# Designing a nanobody against a Paracoccus dehydratase

The target is a putative pterin-4-alpha-carbinolamine dehydratase from Paracoccus.

Target sequence: MTDRSKDKIVEGAPALLPDELRRALADLPDWRLAEDGKSICREWRFKNFRRAAQLANLAAWQAEAAGHHPDIAFGWGHARVTYATHSAGGVTMNDLIMAARLDTALG

Starting nanobody, numbered sequentially along the chain: QLQLVESGGGLVQAGGSLRLSCTASGSTNLMGWFRQGPGKEREFVAVIYRKNGATYYVDSVKGRFTISRDNAKNTLYLQMNSLKSEDTAVYYCAAVAASPTDIDIYWGKGTRVTVSS

Folding the sequences together gives this model.
Amino acid sequence: MTDRSKDKIVEGAPALLPDELRRALADLPDWRLAEDGKSICREWRFKNFRRAAQLANLAAWQAEAAGHHPDIAFGWGHARVTYATHSAGGVTMNDLIMAARLDTALG
Amino acid sequence: QLQLVESGGGLVQAGGSLRLSCTASGSTNLMGWFRQGPGKEREFVAVIYRKNGATYYVDSVKGRFTISRDNAKNTLYLQMNSLKSEDTAVYYCAAVAASPTDIDIYWGKGTRVTVSS
């Protein structure tokens, strides 16, 4: 299993080819590919709003540390974090790195 | 409840060094430093991950600041070398507990660093 959390964010990284993406997502079992193939996301369920907001705060911390930012949605009892690289038109290694870093922060 | 206690702030001449410490009341998955300078928003400075030891820094401090941790003491350090007036700020320790059910970010009350020219 490759630990991508240590890899460096690289500006201008291209969108991954489908086979590359499928293989990389095997190492990120809690993350799923969007139907259009252009983003990855992970969802959480919580008891309340406060916990969902704290998940969002943690994702924001990782985004600021890396300079690569997700879309974050949360409400009472749920949170979703979505990584995509719009300038590349899909999922790049940077998105996979960020997913791995968030997973590492969560333990 | 994870508690964080910072120390090591003070007044230092430009070009000098300071070492900040932050002791956590328990194990953490993630520890880091933020700072808030006069009239500025709080900004990320550095982070260290417990699991793999990875570290990341804001560009303005790379090569000058070193983050490290002593897991046996639950203590985080920030070695600040070659200090500049723009490093003047309140420095905050932040951490996430080593717990699958506790994802809160805990904050210290901050320690003030003033860099004089």
């Amino acid at each position: 299993m490759t630990d991508r959390s240590k890899d460096k964010i690289v500006e201008g990284a291209p969108a991954l080819l489908p086979d590359e993406l499928r293989r990389a997502l095997a190492d990120l079992p809690d993350w799923r590919l969007a139907e259009d193939g252009k983003s990855i996301c992970r969802e959480w369920r919580f008891k309340n709003f406060r916990r969902a907001a704290q998940l969002a705060n943690l994702a924001a911390w990782q985004a600021e540390a890396a300079g690569h930012h997700p879309d974050i949605a949360f409400g009472w009892g749920h949170a979703r974090v979505t990584y995509a690289t719009h300038s590349a038109g899909g999922v790049t290694m940077n998105d996979l790195i960020m997913a791995a870093r968030l997973d590492t922060a969560l333990g | 409840q994870l508690q964080l206690v910072e120390s090591g702030g003070g007044l230092v001449q430009a070009g000098g060094s300071l070492r900040l410490s932050c002791t956590a009341s328990g194990s953490t998955n993630l520890m880091g430093w933020f700072r808030q300078g006069p009239g500025k928003e709080r900004e990320f400075v550095a982070v260290i991950y417990r699991k793999n030891g990875a570290t990341y820094y804001v560009d303005s401090v790379k090569g000058r600041f070193t983050i490290s941790r002593d897991n046996a003491k639950n203590t985080l350090y920030l070695q600040m070398n070659s200090l500049k007036s723009e490093d003047t700020a309140v420095y905050y320790c932040a951490a996430v507990a080593a717990s699958p059910t506790d994802i809160d970010i805990y904050w210290g009350k901050g320690t003030r660093v003033t860099v004089s020219s």

All structures and binding effects here are computed and await experimental confirmation.

## 1. N29M/N52Q

What N29M/N52Q does to predicted binding, relative to the starting design, is reduce it sharply. Binder Asn52 originally hydrogen-bonds to target Asp3, Ser5 and Lys6, while binder Asn29 grazes the target's C-terminus. The mutant cannot be placed reliably, so its contacts are unknown. A longer glutamine may misalign those hydrogen bonds, but either edit could be responsible. The starting design remains the incumbent.

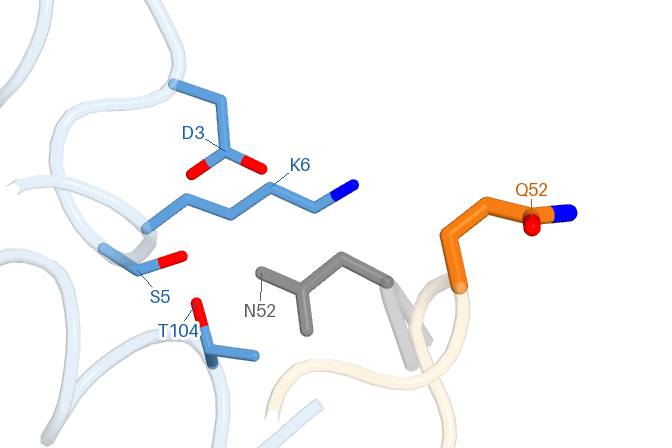
N52Q, laid onto the earlier pose near target Asp3, Ser5 and Lys6, with the old side chain gray, the new one orange and target residues blue. The close-ups each come from a single predicted structure, whose polar contacts are dashed; the text goes by what most predictions agree on, which may be fewer bonds.

## 2. Y56I/A94G

Introduced into the incumbent, Y56I/A94G produces essentially no change in predicted binding. Binder Ile56 still lies against target Arg101 but lacks tyrosine's hydrogen bonds to that residue and the Ser5 backbone. Binder Gly94 hardly reaches target Trp61, which alanine touched. New contacts elsewhere, including binder Val96 against that tryptophan, may offset the losses. Neither edit is kept.

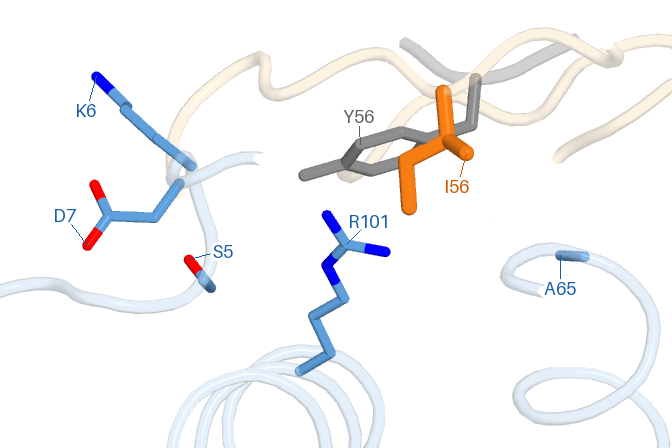
Y56I beside target Ser5, Lys6 and Arg101.

## 3. Y56F

My read on Y56F is a probable gain in predicted affinity. Removing the hydroxyl costs the hydrogen bonds to target Ser5 and Arg101, but the ring stays against the arginine. A polar group must shed water to enter an interface, and these bonds may not have repaid that cost. This mutant becomes the incumbent.

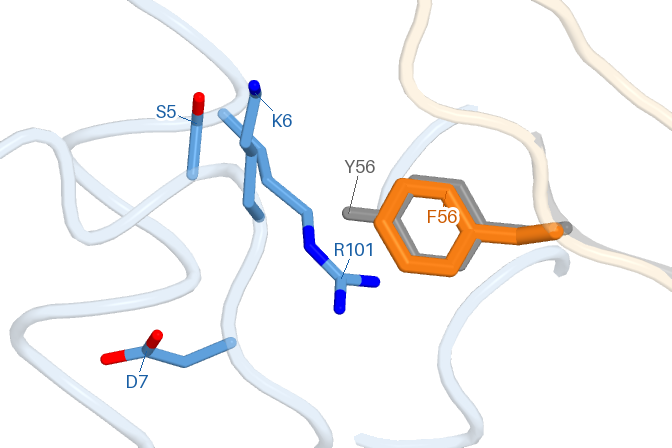
Y56F beside target Ser5 and Arg101.

## 4. I103L

With I103L, the binder is expected to hold the target less avidly. Leucine meets the same target residues as isoleucine, Phe46, Gln54, Leu55 and Leu106, and adds a backbone hydrogen bond to Gln54. Elsewhere, binder Asn29 loses its bond to the target Leu106 backbone. These contacts do not clearly explain the loss, though isoleucine's branching may fit better. The edit is dropped.

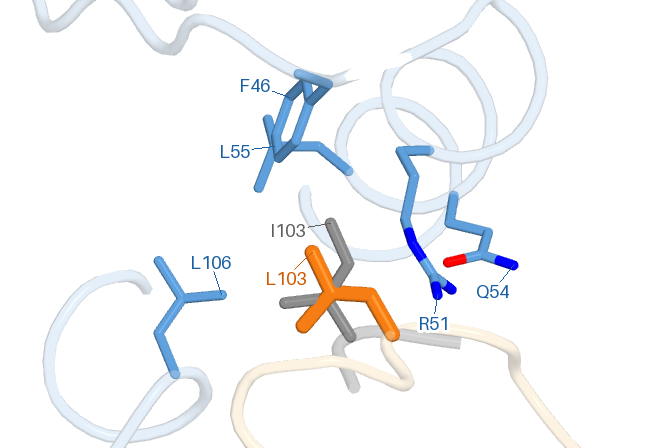
I103L among target Phe46, Gln54, Leu55 and Leu106.

## 5. D104E

The modelled interface after D104E is about as stable as before. Binder Asp104 forms a salt bridge with target Arg50, and the longer glutamate reaches Arg51 as well. However, binder Ile103 loses contact with target Leu106, and binder Ile105 with target Trp61. Better charge pairing may be cancelled by poorer packing, and the incumbent stands.

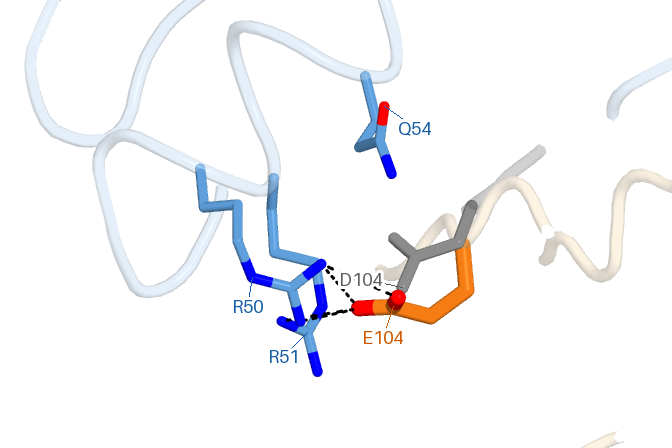
D104E near target Arg50, Arg51 and Gln54.

## 6. Y49A/T101K

Relative to the incumbent, Y49A/T101K greatly reduces computed binding. Binder Tyr49 hydrogen-bonds to target Gln62 and rests against Arg101, Thr104 and Ala105, whereas alanine only brushes Thr104. Binder Lys101 makes a backbone hydrogen bond to target Arg51, which threonine scarcely touched. Losing the large ring seems the likelier cause, although the edits are not tested apart. Both are discarded.

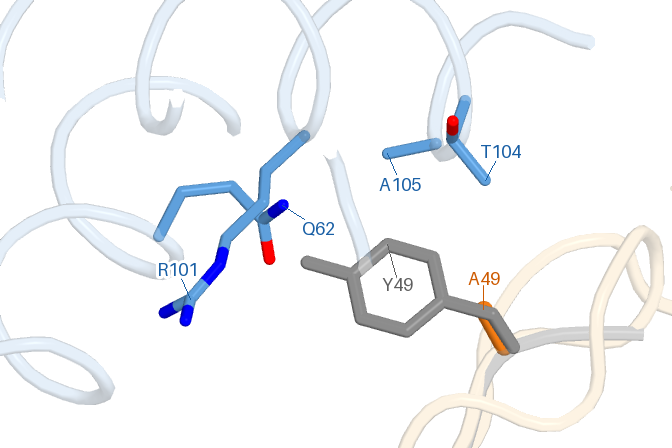
Y49A with target Gln62, Arg101, Thr104 and Ala105.

## 7. I103L/I105D

Introduced into the incumbent, I103L/I105D produces a large predicted loss in binding. Binder Ile103 sits in the patch around target Phe46, and binder Ile105 lies against target Asn57 and Trp61. The mutant has no dependable pose. Since I103L alone does less damage, I105D appears to add to it, plausibly by putting a charge where the tryptophan favors a nonpolar neighbor. The incumbent is unchanged.

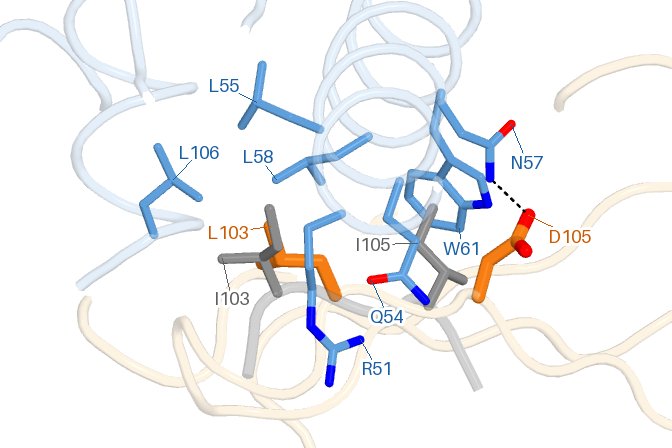
I103L/I105D near target Gln54, Leu55, Asn57 and Trp61.

## 8. N29F/A54E

I read N29F/A54E as a steep drop in predicted affinity. In the incumbent, Asn29 hydrogen-bonds to the target Leu106 backbone and Ala54 touches target Lys6. Phenylalanine's side chain cannot make that bond, and glutamate needs more room than alanine, even if its charge suits a lysine. Without a trustworthy structure for the mutant, both explanations are conjecture. Neither edit is retained.

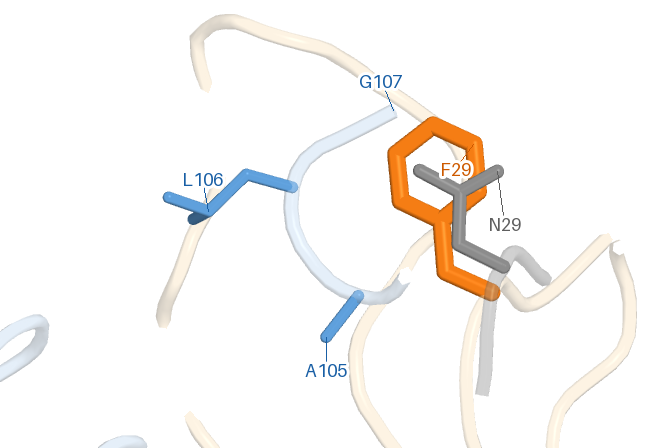
N29F beside target Ala105, Leu106 and Gly107.

## 9. N29Q/V47I

The interface after N29Q/V47I is predicted to be less stable. Binder Gln29 keeps an amide but loses the hydrogen bond to the target Leu106 backbone, merely skimming the C-terminus. Binder Ile47 retains valine's contact with target Trp61 and adds Ala65. The amide's reach may matter more than the extra packing, though the pair leaves this unresolved. The incumbent stays.

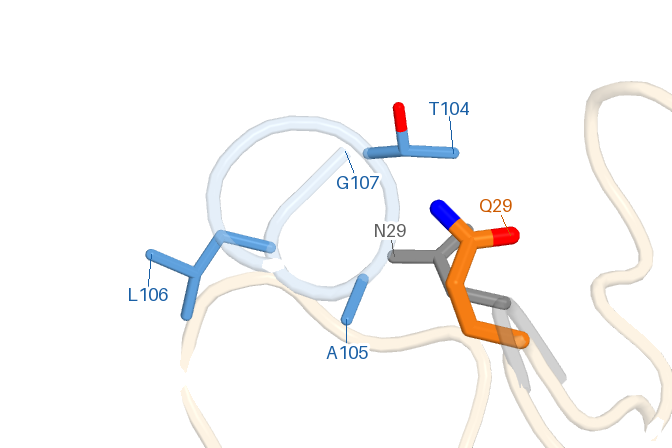
N29Q near target Ala105, Leu106 and Gly107.

## 10. R50V/D104E

What R50V/D104E does to predicted binding is improve it. Binder Glu104 bridges target Arg50 and Arg51, where aspartate reached only the former, and hydrogen-bonds to target Gln54. Binder position 50 makes no lasting target contact as either arginine or valine.

D104E alone is neutral in this same background, so R50V makes the difference, by itself or together with the glutamate. Perhaps removing a positive charge eases the approach to an arginine-bearing surface. Both edits enter the incumbent.

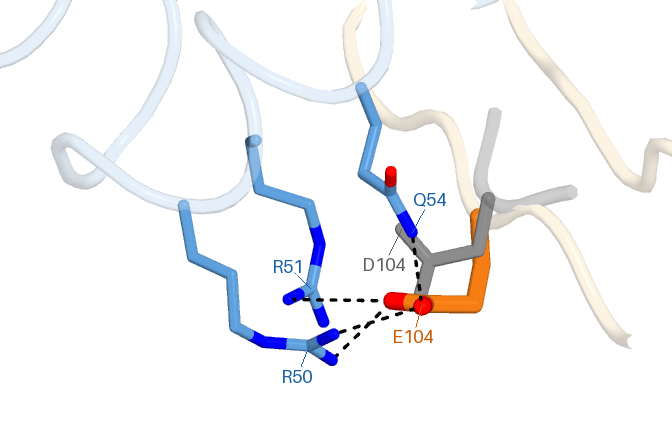
D104E with target Arg50, Arg51 and Gln54.

## 11. N29E/F56V

With N29E/F56V, the binder is expected to bind far less avidly. The incumbent's Asn29 now hydrogen-bonds to the target Ala105 backbone, and its Phe56 leans on target Arg101. No reliable pose emerges for the mutant. Glutamate may be unwelcome near the target's terminal carboxylate, and valine offers less surface than a ring, but their effects cannot be separated. Both are dropped.

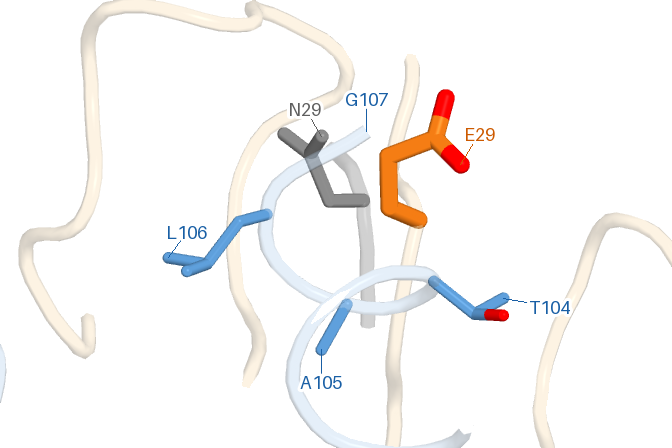
N29E beside target Ala105, Leu106 and Gly107.

## 12. V96L/A97S

After V96L/A97S, the computed interface is more stable. Binder Val96 touches target Leu58 and Trp61, while leucine spans Leu58 and Ala105. Binder Ile105 also regains target Trp61 and leaves Gln54. Binder position 97 has no persistent target contact before or after. Better nonpolar filling is a reasonable inference, although serine could help indirectly through loop shape. This mutant becomes the incumbent.

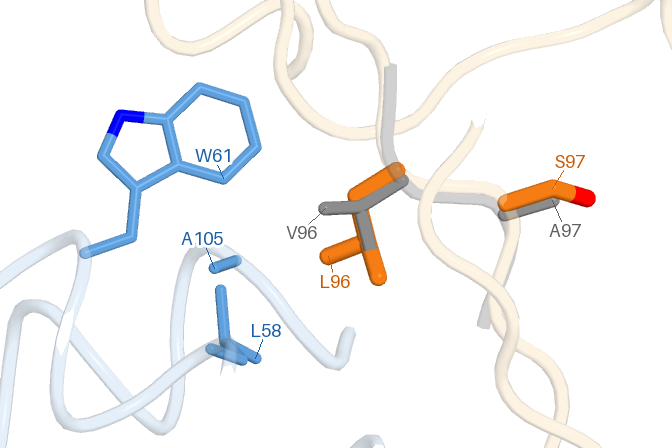
V96L/A97S near target Leu58, Trp61 and Ala105.

## 13. L30I/D102E

Compared with the incumbent, L30I/D102E cuts predicted binding severely. Binder Ile30 touches target Trp61 and Ala105, just as leucine does. Binder Glu102 keeps aspartate's salt bridge to target Arg51 but no longer packs against it, and binder Ile103 loses target Leu58. Such modest contact changes do not fully explain so large a loss. Neither edit is kept.

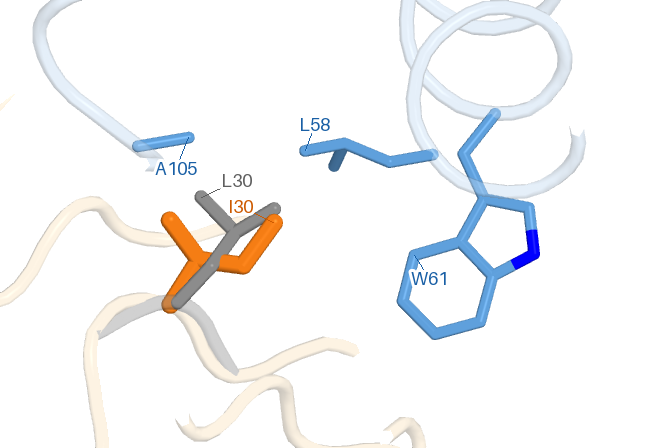
L30I among target Leu58, Trp61 and Ala105.

## 14. A98S/I105V

Placed in the incumbent, A98S/I105V produces a major loss in modelled binding. Binder Ala98 touches target Leu106, a contact the more polar serine does not sustain. Binder Val105 keeps isoleucine's contacts with target Leu58 and Trp61 and gains a backbone hydrogen bond to Gln54, but loses Asn57. Binder Glu104 also gives up its bond to target Gln54. Thinner packing at either edited site could be responsible, and the incumbent stands.

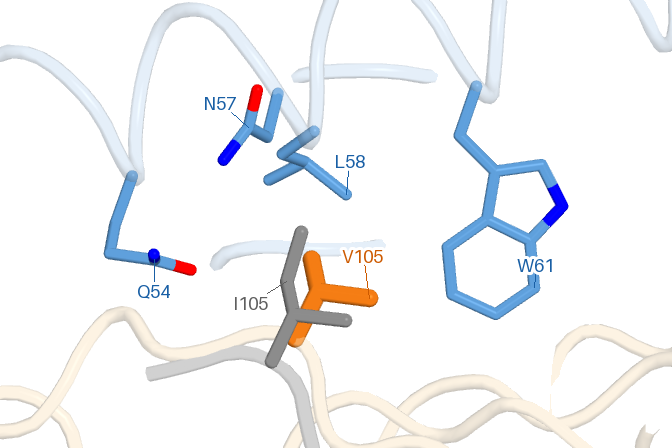
I105V with target Gln54, Asn57, Leu58 and Trp61.

## 15. A94Y

My read on A94Y is a large loss in predicted affinity. Binder Ala94 sits against target Trp61, yet the much bigger tyrosine hardly touches it. Binder Ile103 and Ile105 both lose target Leu58, and the latter also loses Asn57. This suggests that the ring does not fit and disturbs the neighboring loop. Alanine stays.

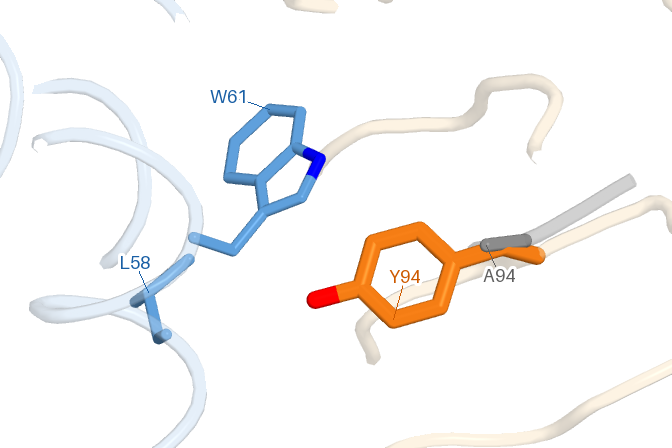
A94Y beside target Leu58 and Trp61.

## 16. N52Y/F56Q

The interface after N52Y/F56Q is predicted to be much less stable. Binder Tyr52 lies against target Asp3, Lys6 and Thr104 but lacks asparagine's hydrogen bonds to Asp3 and Ser5. Binder Gln56 keeps contact with target Arg101 and adds a hydrogen bond. Binder Tyr49 and Lys51 both lose target Thr104, suggesting that the pair unsettles this edge of the interface. Neither edit is carried forward.

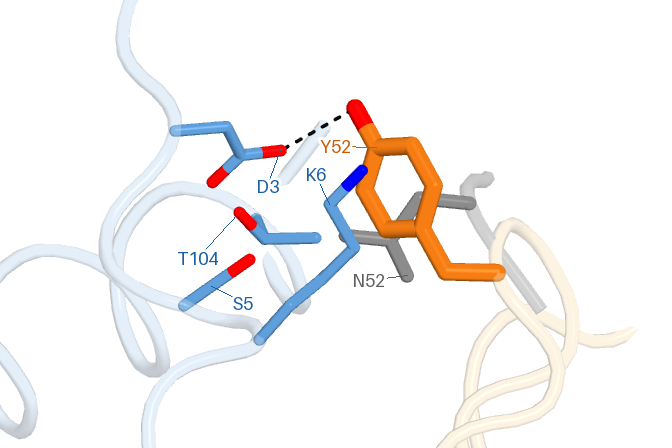
N52Y near target Asp3, Ser5, Lys6 and Thor104.

## The resulting design

The best design overall is mutant 12, which carries R50V/Y56F/V96L/A97S/D104E. It is predicted to bind far better than the starting nanobody, and its interface is modelled with confidence.

Final sequence: QLQLVESGGGLVQAGGSLRLSCTASGSTNLMGWFRQGPGKEREFVAVIYVKNGATFYVDSVKGRFTISRDNAKNTLYLQMNSLKSEDTAVYYCAALSASPTDIEIYWGKGTRVTVSS

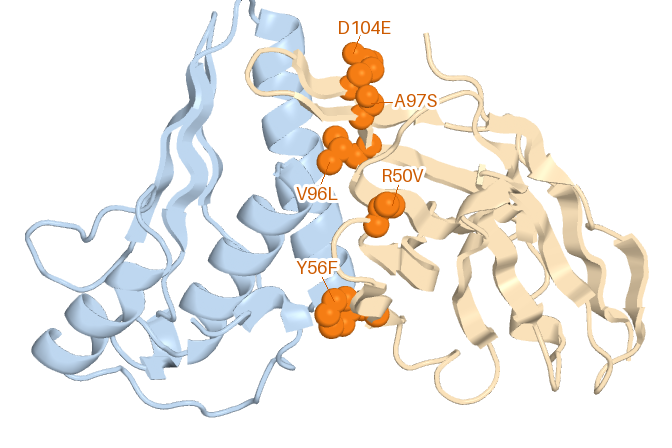
The whole final complex, with the target pale blue, the binder pale orange and side chains that differ from the start as orange spheres.

## What this target wants from a binder

The predictions favor a closely fitted nonpolar center. Binder Leu30, Phe34, Val47, Ala94 and Ile105 surround target Trp61, while binder Leu96, Ile103 and Ile105 cover target Leu58. On the binder, position 94 does best small, 103 prefers isoleucine to leucine, and Leu96 is favored together with Ser97.

Around that center, the models favor binder Tyr49 against target Gln62 and Thr104, and phenylalanine over tyrosine at binder position 56, against target Arg101. The short amides of binder Asn29 and Asn52 hydrogen-bond near the target's two termini, and every mutant replacing either fares worse, though always with a second edit present. Acidic binder residues 102 and 104 meet the target's Arg50 and Arg51, with Glu104 part of a gain only alongside binder Val50.

The predictions argue against bulk at binder position 94 and a negative charge at 105. More tentatively, they discourage removing the ring at 49 and making even conservative swaps at 30, 98, 102 and 105. Throughout, they give little reason to trade snug packing for an extra hydrogen bond or salt bridge.